Biochemist: The target is the YqaJ viral recombinase domain-containing protein from Amycolatopsis mediterranei.

Target sequence: MLGINATLADIEWDEDRTPQAEAAWERLGSHLGFTSTRPEKLYGKGPDNLWALAGDRHAVVEMKTGCTTDMIAKKDVDQLGGSVRWDQDNHPGITSIPGITSIPIMVHPSRIVNHQGTPVPGMRVITAAKLDELKTAVRSFAVALADGQGRWYDEQGVSVQLTQARLTAGKFLNAFTEVNLVES

Starting minibinder: MSREEFERRREEALDKLMALVFDFKREPEKALETLEKIEEVLKEYKEVLSKKFIREMRELIEQYAKAYKKGNEKLDKAVYGIFIIHIQIFRDS

Computed backbone of the complex, before any changes:
């Protein structure tokens, strides 16, 4: 898929290009078959990015691709916490659907939260290393679709390729995110 | 071991972990004992749990044992949500 390489190139660690990274993250979610939105851009509130994963899970994403710090700042974890609250308040089905899980995700070069910050419960981090692994997996998926001629794979055939790349809703979070640590 | 036995033991481990995580709500005063029991399940079922999952669970155990010993009252709510989400992410993988 020729557009996928351009999308992955836009997800870069660059303070001046964070809107481009968020837009690319939105396109990536759509390429992987998720409902993908940018609530902060659309409404002025909520996370940078939101993926509705299969089932009753949301990936609530704050994109800190402009950060070069060796720790996650208090303001950033507080922002992520607010975005999770927004998701729970504003989810389709009138804000309070039991069983919908907002999974807090931060894209940040470090998974260590500054001692002044309080991690969001259940928080996961996509570090630079995990982002590189994710990009590699997405490229492999795109190659596999191109080699199969793309023309006659159905939903099941695409699902097989997503599964092999660990890009399905069930495998993505385990493969490409990490737990946070807290500064001693 | 067969794939079927592997999956059976993996599900058994995750069921035991979920039951222990519920004990954080039911018996919050025994949080350190509950953390120790979680570690025992990780050891007993090591062969059916990924290295990444075990490492992350142990990181969580260490951080919460330290917070509990310091009297951090946030443990009651944070502990349940944190362990539940990480176990569910692994179960679905």
């Amino acid at each position: 898929m020729l557009g996928i390489n351009a999308t992955l190139a836009d997800i870069e660690w660059d303070e001046d290009r964070t809107p481009q990274a968020e837009a690319a993250w939105e396109r990536l979610g759509s390429h992987l078959g998720f409902t993908s939105t940018r609530p902060e851009k659309l409404y002025g509130k909520g996370p940078d990015n939101l993926w509705a994963l299969a089932g009753d899970r949301h990936a609530v994403v704050e994109m800190k691709t402009g950060c070069t710090t060796d720790m996650i700042a208090k303001k950033d974890v507080d922002q992520l916490g607010g975005s999770v609250r927004w998701d729970q308040d504003n989810h389709p089905g009138i804000t309070s659907i039991p069983g919908i899980t907002s999974i807090p995700i931060m894209v940040h070069p470090s998974r260590i939260v500054n001692h002044q910050g309080t991690p969001v419960p259940g928080m996961r981090v996509i570090t630079a290393a995990k982002l590189d692994e994710l990009k590699t997996a997405v490229r492999s998926f795109a190659v596999a679709l191109a080699d199969g001629q793309g023309r006659w794979y159905d939903e099941q055939g695409v699902s097989v390729q997503l599964t092999q790349a660990r890009l399905t809703a069930g495998k993505f979070l385990n493969a490409f995110t990490e737990v946070n640590l807290v500064e001693s | 071991m067969s794939r079927e036995e592997f999956e059976r033991r993996r599900e058994e481990a995750l069921d035991k972990l979920m039951a222990l995580v519920f004990d954080f709500k039911r018996e919050p005063e025994k949080a350190l004992e509950t953390l120790e029991k979680i570690e025992e399940v990780l050891k007993e079922y090591k062969e059916v749990l990924s290295k990444k999952f075990i490492r992350e669970m142990r990181e969580l155990i260490e951080q919460y044992a330290k917070a509990y010993k310091k009297g951090n009252e946030k443990l009651d709510k944070a502990v349940y949500g944190i362990f539940i989400i990480h176990i569910q992410i692994f179960r679905d993988s």

Every binding outcome here is computed from a predicted structure, with nothing measured.

In round one, what do the binder mutations Glu56Arg and His86Gln do?

Structural biologist: Glu56, on helix 3, forms a salt bridge with target Arg124, and His86, on helix 4, hydrogen-bonds to it. Both touch target Val179. The predicted effect is strongly negative, with no reliable placement of the binder. Repulsion between the arginines is plausible, though neither mutation can be blamed alone.

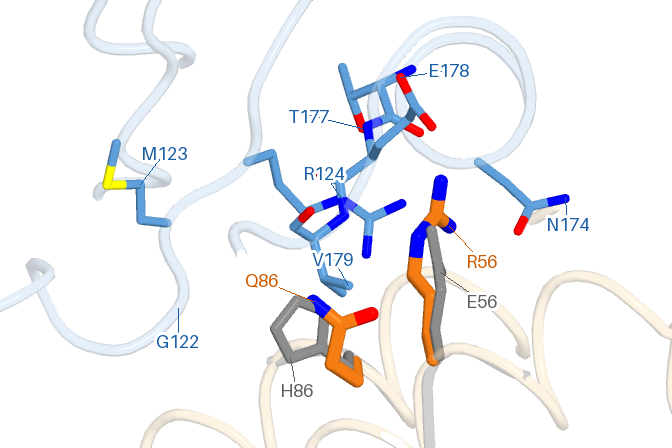
Glu56Arg and His86Gln are overlaid on the earlier pose near target Arg124 and Val179, with old side chains gray, new ones orange and target residues blue. Each close-up shows one of several predicted models, with close polar atoms joined by dashes; the text goes by what most predictions agree on, which may be fewer bonds.

Biochemist: What about Lys77Phe with Ile85Gln?

Structural biologist: Both sit on helix 4, where Lys77 has no lasting target contact and Ile85 rests against target Gly122. Predicted binding is greatly improved, making this the baseline. Phe77 meets target Pro121, while Gln85 hydrogen-bonds to the target backbone at Gly99 and Gly122, although binder Glu56 loses its salt bridge. Covering a proline with an aromatic ring and pairing an amide with exposed backbone could both contribute.

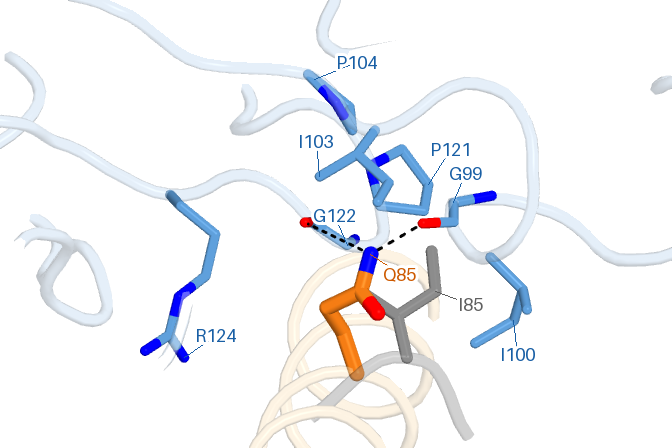
Ile85Gln is shown with target Gly99, Gly122 and Arg124.

Biochemist: And Glu59Gln with Gln85Phe?

Structural biologist: Glu59, on helix 3, pairs with target Arg111, and Gln85 makes those backbone bonds. This variant is predicted to bind far more weakly. The binder adopts a different pose, with Gln59 against target Gly150 and Phe85 among target Ile4, His31, Phe141, Ala142 and Leu145. Losing the polar anchors may let a greasier patch compete.

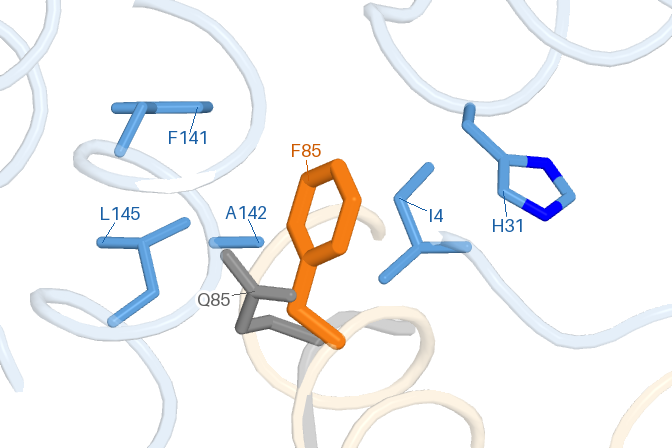
Gln85Phe appears near target Ile4, His31 and Phe141, with the old binder overlaid on the new pose.

Biochemist: How does Asp92Tyr fare?

Structural biologist: Asp92, at the end of helix 4, forms a salt bridge with target Arg57. Replacing it is predicted to be very harmful, and no convincing complex emerges. A bulky neutral ring probably cannot substitute for that charge pairing.

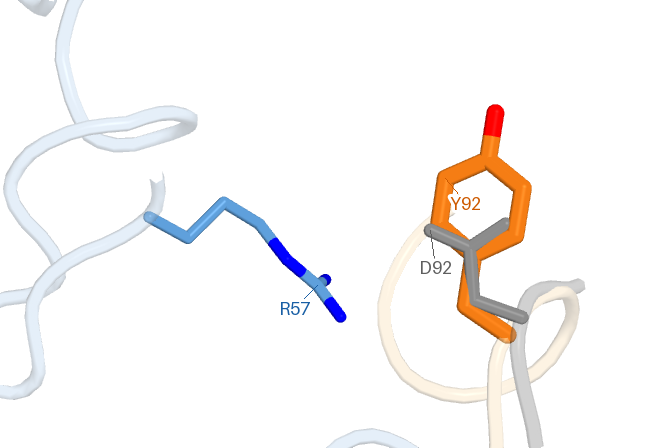
Asp92Tyr is overlaid on the earlier pose beside target Arg57.

Biochemist: Round five combines Phe77Asn and Gln85Leu. What happens?

Structural biologist: Phe77 lies against target Pro121, and Gln85 bonds to the nearby target backbone. Predicted binding is sharply reduced, leaving the binder's position uncertain. Asparagine offers less nonpolar surface and leucine's side chain cannot hydrogen-bond, so either could be responsible.

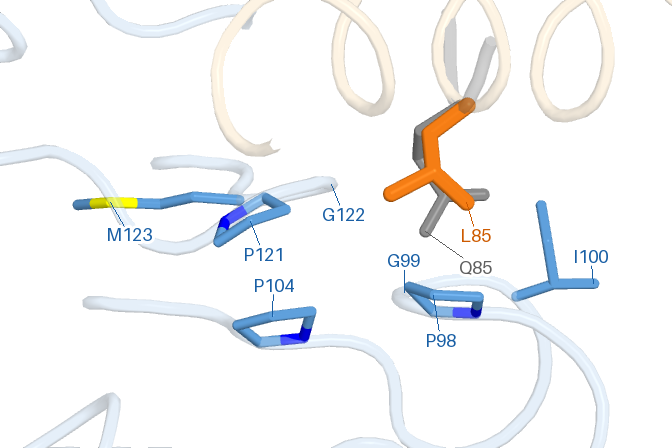
Gln85Leu is superimposed on the earlier pose near target Gly99, Pro121 and Gly122.

Biochemist: What does Gln63Val do?

Structural biologist: Gln63, on helix 3, touches target Leu181 and Val182 and hydrogen-bonds to the latter's backbone. The mutation has a large negative predicted effect, with no dependable pose. Valine gives up the bond and may be too short to compensate through packing.

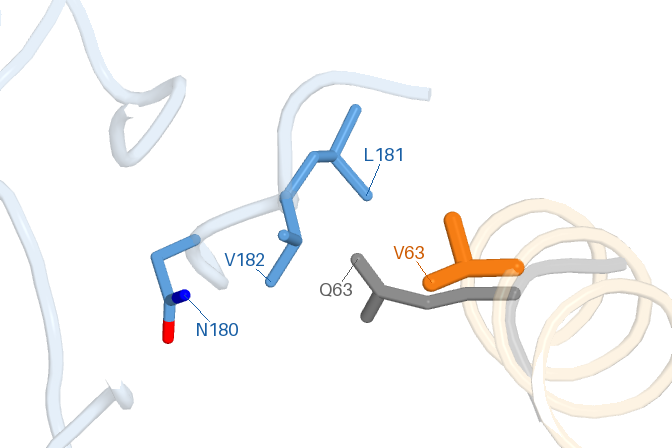
Gln63Val is placed on the earlier pose beside target Leu181 and Val182.

Biochemist: And Glu59Gln by itself?

Structural biologist: Besides its salt bridge to target Arg111, Glu59 leans on target Leu181. Even this conservative swap is predicted to be very harmful, and the binder finds no clear position. Glutamine is nearly the same size, which suggests that the negative charge is what matters.

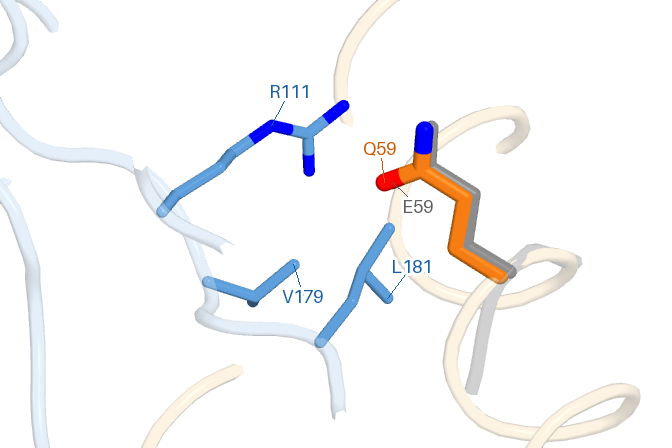
Glu59Gln is overlaid on the earlier pose near target Arg111 and Leu181.

Biochemist: What about Glu56Met?

Structural biologist: In the baseline, Glu56 touches target Val179 and hydrogen-bonds to its backbone, while lying near the like-charged target Glu178. The variant is predicted to bind much more weakly, without a trustworthy pose. Losing the backbone bond probably costs more than relieving the repulsion gains.

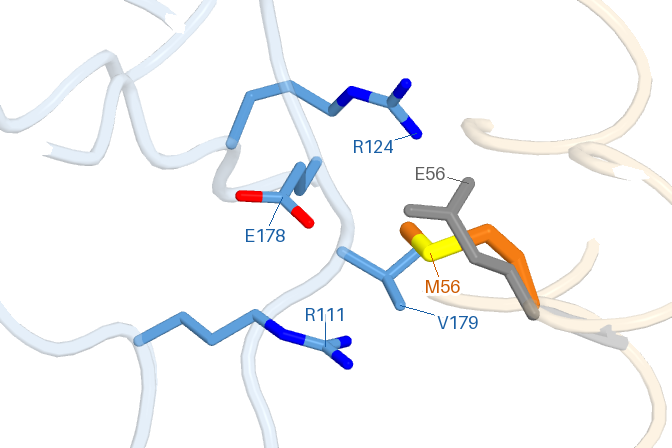
Glu56Met is set on the earlier pose among target Arg124, Glu178 and Val179.

Biochemist: How do Ile84Leu and Gln85Ile do together?

Structural biologist: Ile84, on helix 4, contacts target Ile100, next to the backbone bonds made by Gln85. The predicted effect is strongly negative, and the arrangement of the complex is unresolved. Isoleucine at 85 cannot make those bonds, but the altered shape at 84 may also count.

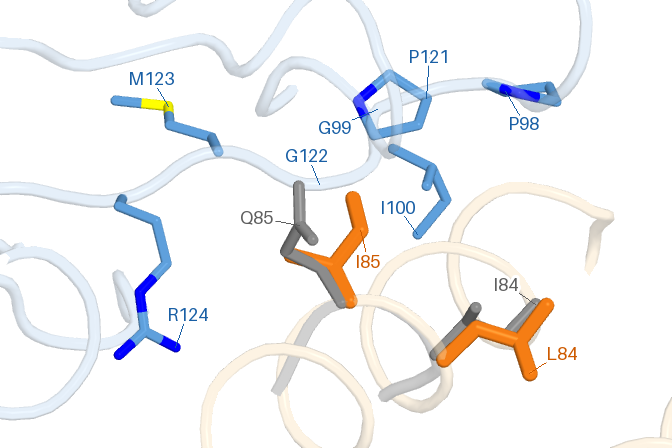
Ile84Leu and Gln85Ile are overlaid on the earlier pose near target Gly99, Ile100 and Gly122.

Biochemist: And Gln85Ala alone?

Structural biologist: Gln85 bridges target Gly99 and Gly122 and rests against target Arg124. With alanine, predicted binding is greatly reduced and no credible pose remains. This isolates position 85, suggesting that glutamine's reach, its amide or both are important.

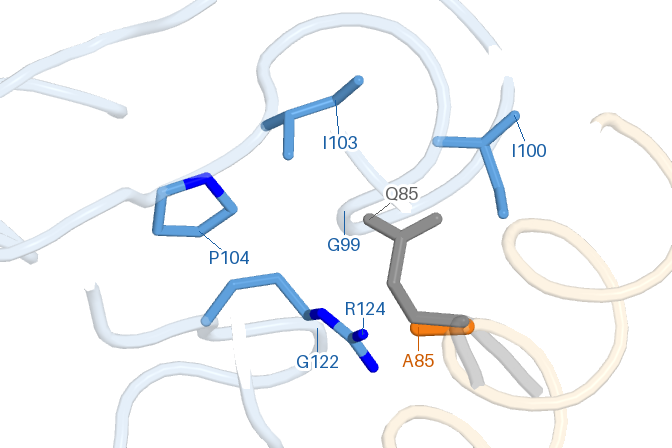
Gln85Ala is superimposed on the earlier pose with target Gly99, Gly122 and Arg124.

Biochemist: What comes of His86Leu?

Structural biologist: His86 hydrogen-bonds to target Arg124 and sits against target Val179. Leucine is predicted to be very harmful, and the binder cannot be placed with confidence. It could supply nonpolar contact but cannot accept a hydrogen bond from arginine, the likelier loss.

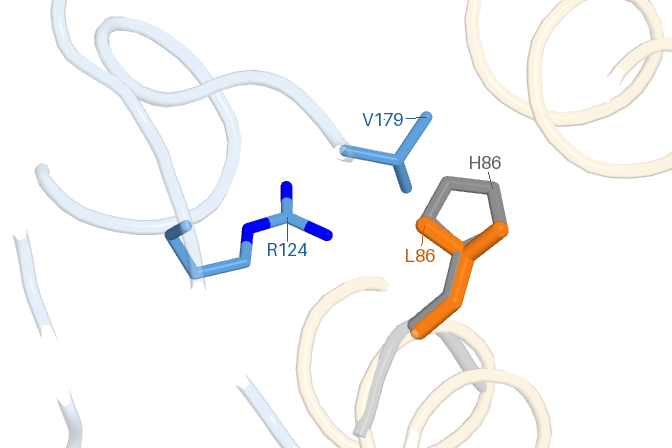
His86Leu is placed on the earlier pose beside target Arg124 and Val179.

Biochemist: Round twelve is Asp76Met. How does it compare?

Structural biologist: Asp76, on helix 4, makes no consistent contact with the target. The predicted effect is positive, and Met76 joins the baseline. It has no consistent contact either. Elsewhere, binder Gln85 gains contact with target Ile103, and binder Gln63 stops packing against target Val182. These contacts do not clearly explain the gain.

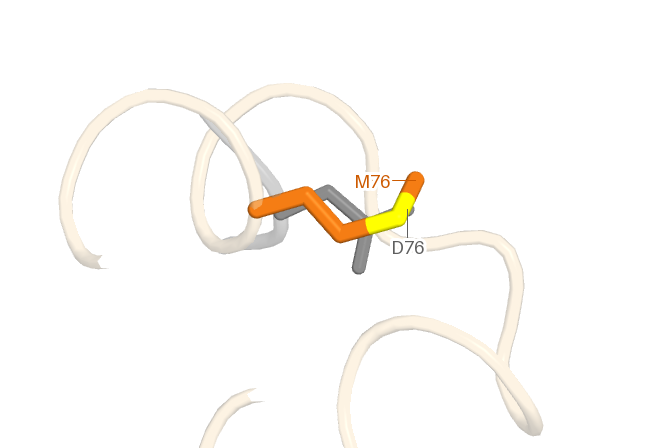
Asp76Met is shown with no target residue close enough to draw.

Biochemist: What does Gln85His do on that baseline?

Structural biologist: Gln85 now touches target Ile100, Ile103, Gly122 and Arg124, keeping its bond to the Gly122 backbone. Predicted binding is severely reduced, with no well-defined complex. Histidine can hydrogen-bond, but its rigid ring may not reproduce the geometry of a flexible glutamine.

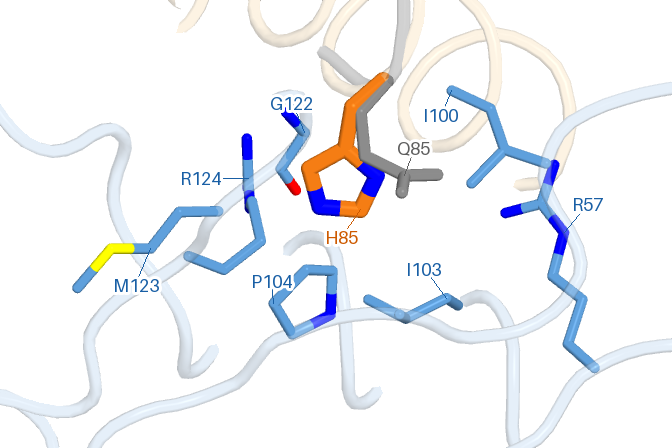
Gln85His is overlaid on the earlier pose among target Ile100, Ile103 and Gly122.

Biochemist: And Lys74Gln?

Structural biologist: Lys74, on helix 4, lies against target Thr118. This variant is predicted to bind far more weakly. Gln74 does not hold that contact, the pose shifts, and binder Gln63 and Gln85 lose their bonds to the target backbone. Lysine may help seat the helix, though its local contact hardly explains so large an effect.

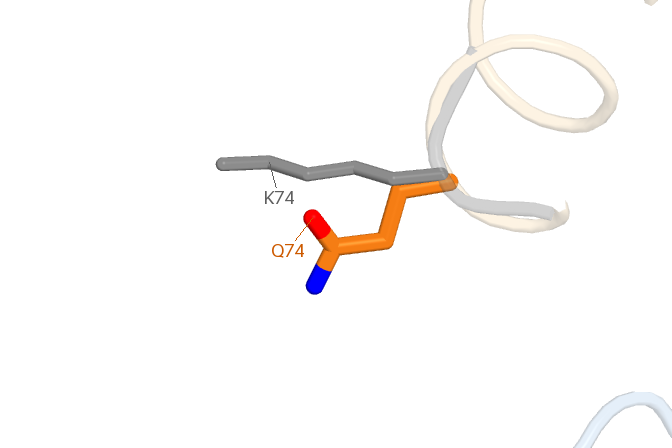
Lys74Gln is shown with the old binder overlaid on the new pose and no target residue near enough to draw.

Biochemist: What about His86Asn with Gln88Glu?

Structural biologist: His86 still engages target Arg124 and Val179, while Gln88, also on helix 4, has no regular target partner. Predicted binding is essentially unchanged, so neither mutation is kept. Asn86 preserves both the hydrogen bond and the packing, and Glu88 only grazes target Ile100. Asparagine seems able to fill histidine's polar role, at least in this pairing.

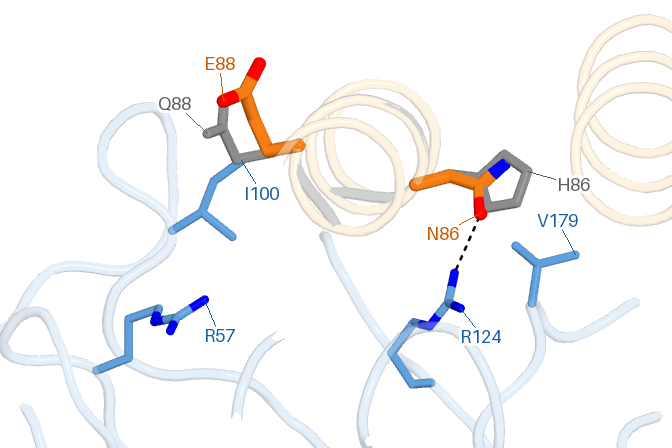
His86Asn and Gln88Glu appear with target Ile100, Arg124 and Val179.

Biochemist: How do Gln63Ile and Ile82His fare?

Structural biologist: Gln63 touches target Leu181 and bonds to the target backbone at Val182. Ile82, on helix 4, contacts target Pro119, Gly122 and Val179. The pair is predicted to be helpful and enters the baseline. Ile63 packs against target Leu181 and Val182, while His82 lies along target Pro121 to Met123 and hydrogen-bonds to target Asn180 and the Gly122 backbone. Binder Glu56 also regains its salt bridge with target Arg124. Isoleucine may fill space that valine could not, or the histidine's bonds may offset a loss at 63.

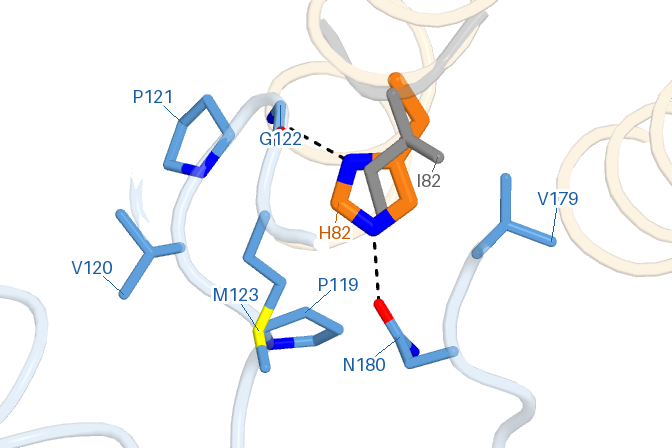
Ile82His is shown with target Pro121, Gly122, Met123 and Asn180.

Biochemist: And Leu60Phe with Gln85Val?

Structural biologist: Leu60, on helix 3, touches target Val179, while Gln85 contacts target Ile100 and Ile103 and bonds to the Gly122 backbone. Predicted binding is reduced, so the baseline stands. Phe60 still meets Val179, and Val85 touches target Gly99, Gly122 and Arg124 without hydrogen bonding. Binder Lys52 also loses its bonds to the target backbone at Asn174 and Thr177. The missing bonds may explain the decline, but the mutations' shares cannot be separated.

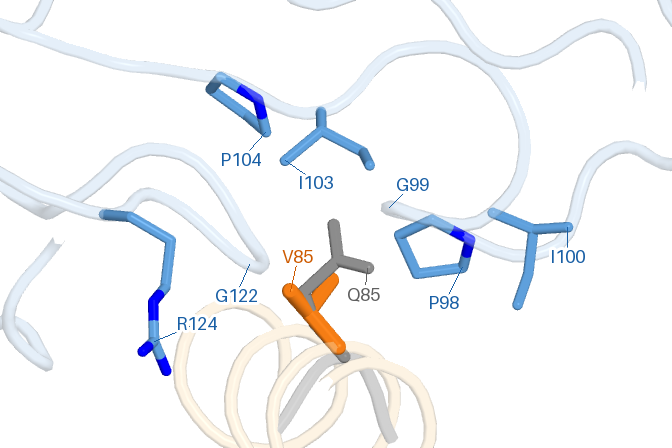
Gln85Val appears with target Gly99, Gly122 and Arg124.

Biochemist: Which design is best overall?

Structural biologist: The one from round sixteen, carrying Gln63Ile, Asp76Met, Lys77Phe, Ile82His and Ile85Gln. It is predicted to bind far more tightly than the start.

Final sequence: MSREEFERRREEALDKLMALVFDFKREPEKALETLEKIEEVLKEYKEVLSKKFIREMRELIEIYAKAYKKGNEKLMFAVYGHFIQHIQIFRDS

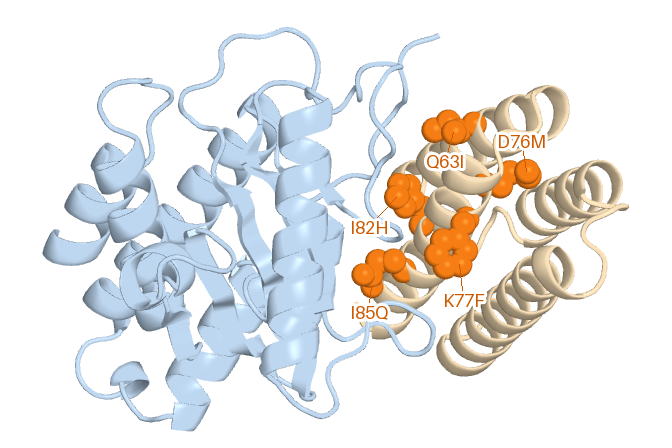
The whole final complex shows the target in pale blue and the binder in pale orange, with side chains that differ from the start as orange spheres.

Biochemist: What does this target want from a binder?

Structural biologist: The predictions favor an interface carried by helices 3 and 4, with acidic side chains at binder positions 56, 59 and 92 facing target Arg124, Arg111 and Arg57, respectively. They also favor well-placed hydrogen bonds: glutamine at 85 for the target backbone at Gly122, and histidine, or perhaps asparagine, at 86 for target Arg124. Lys74 is worth keeping, and methionine is preferred to aspartate at 76 for unclear reasons.

Support for Phe77 against target Pro121, Ile63 against target Leu181 and Val182, and His82 between target Gly122 and Asn180 comes only from paired mutations.

The predictions argue against removing the acidic anchors, putting valine at 63 or putting leucine at 86. Every variant that replaces Gln85 also fares worse, so nonpolar packing seems best added around these polar contacts while leaving them intact.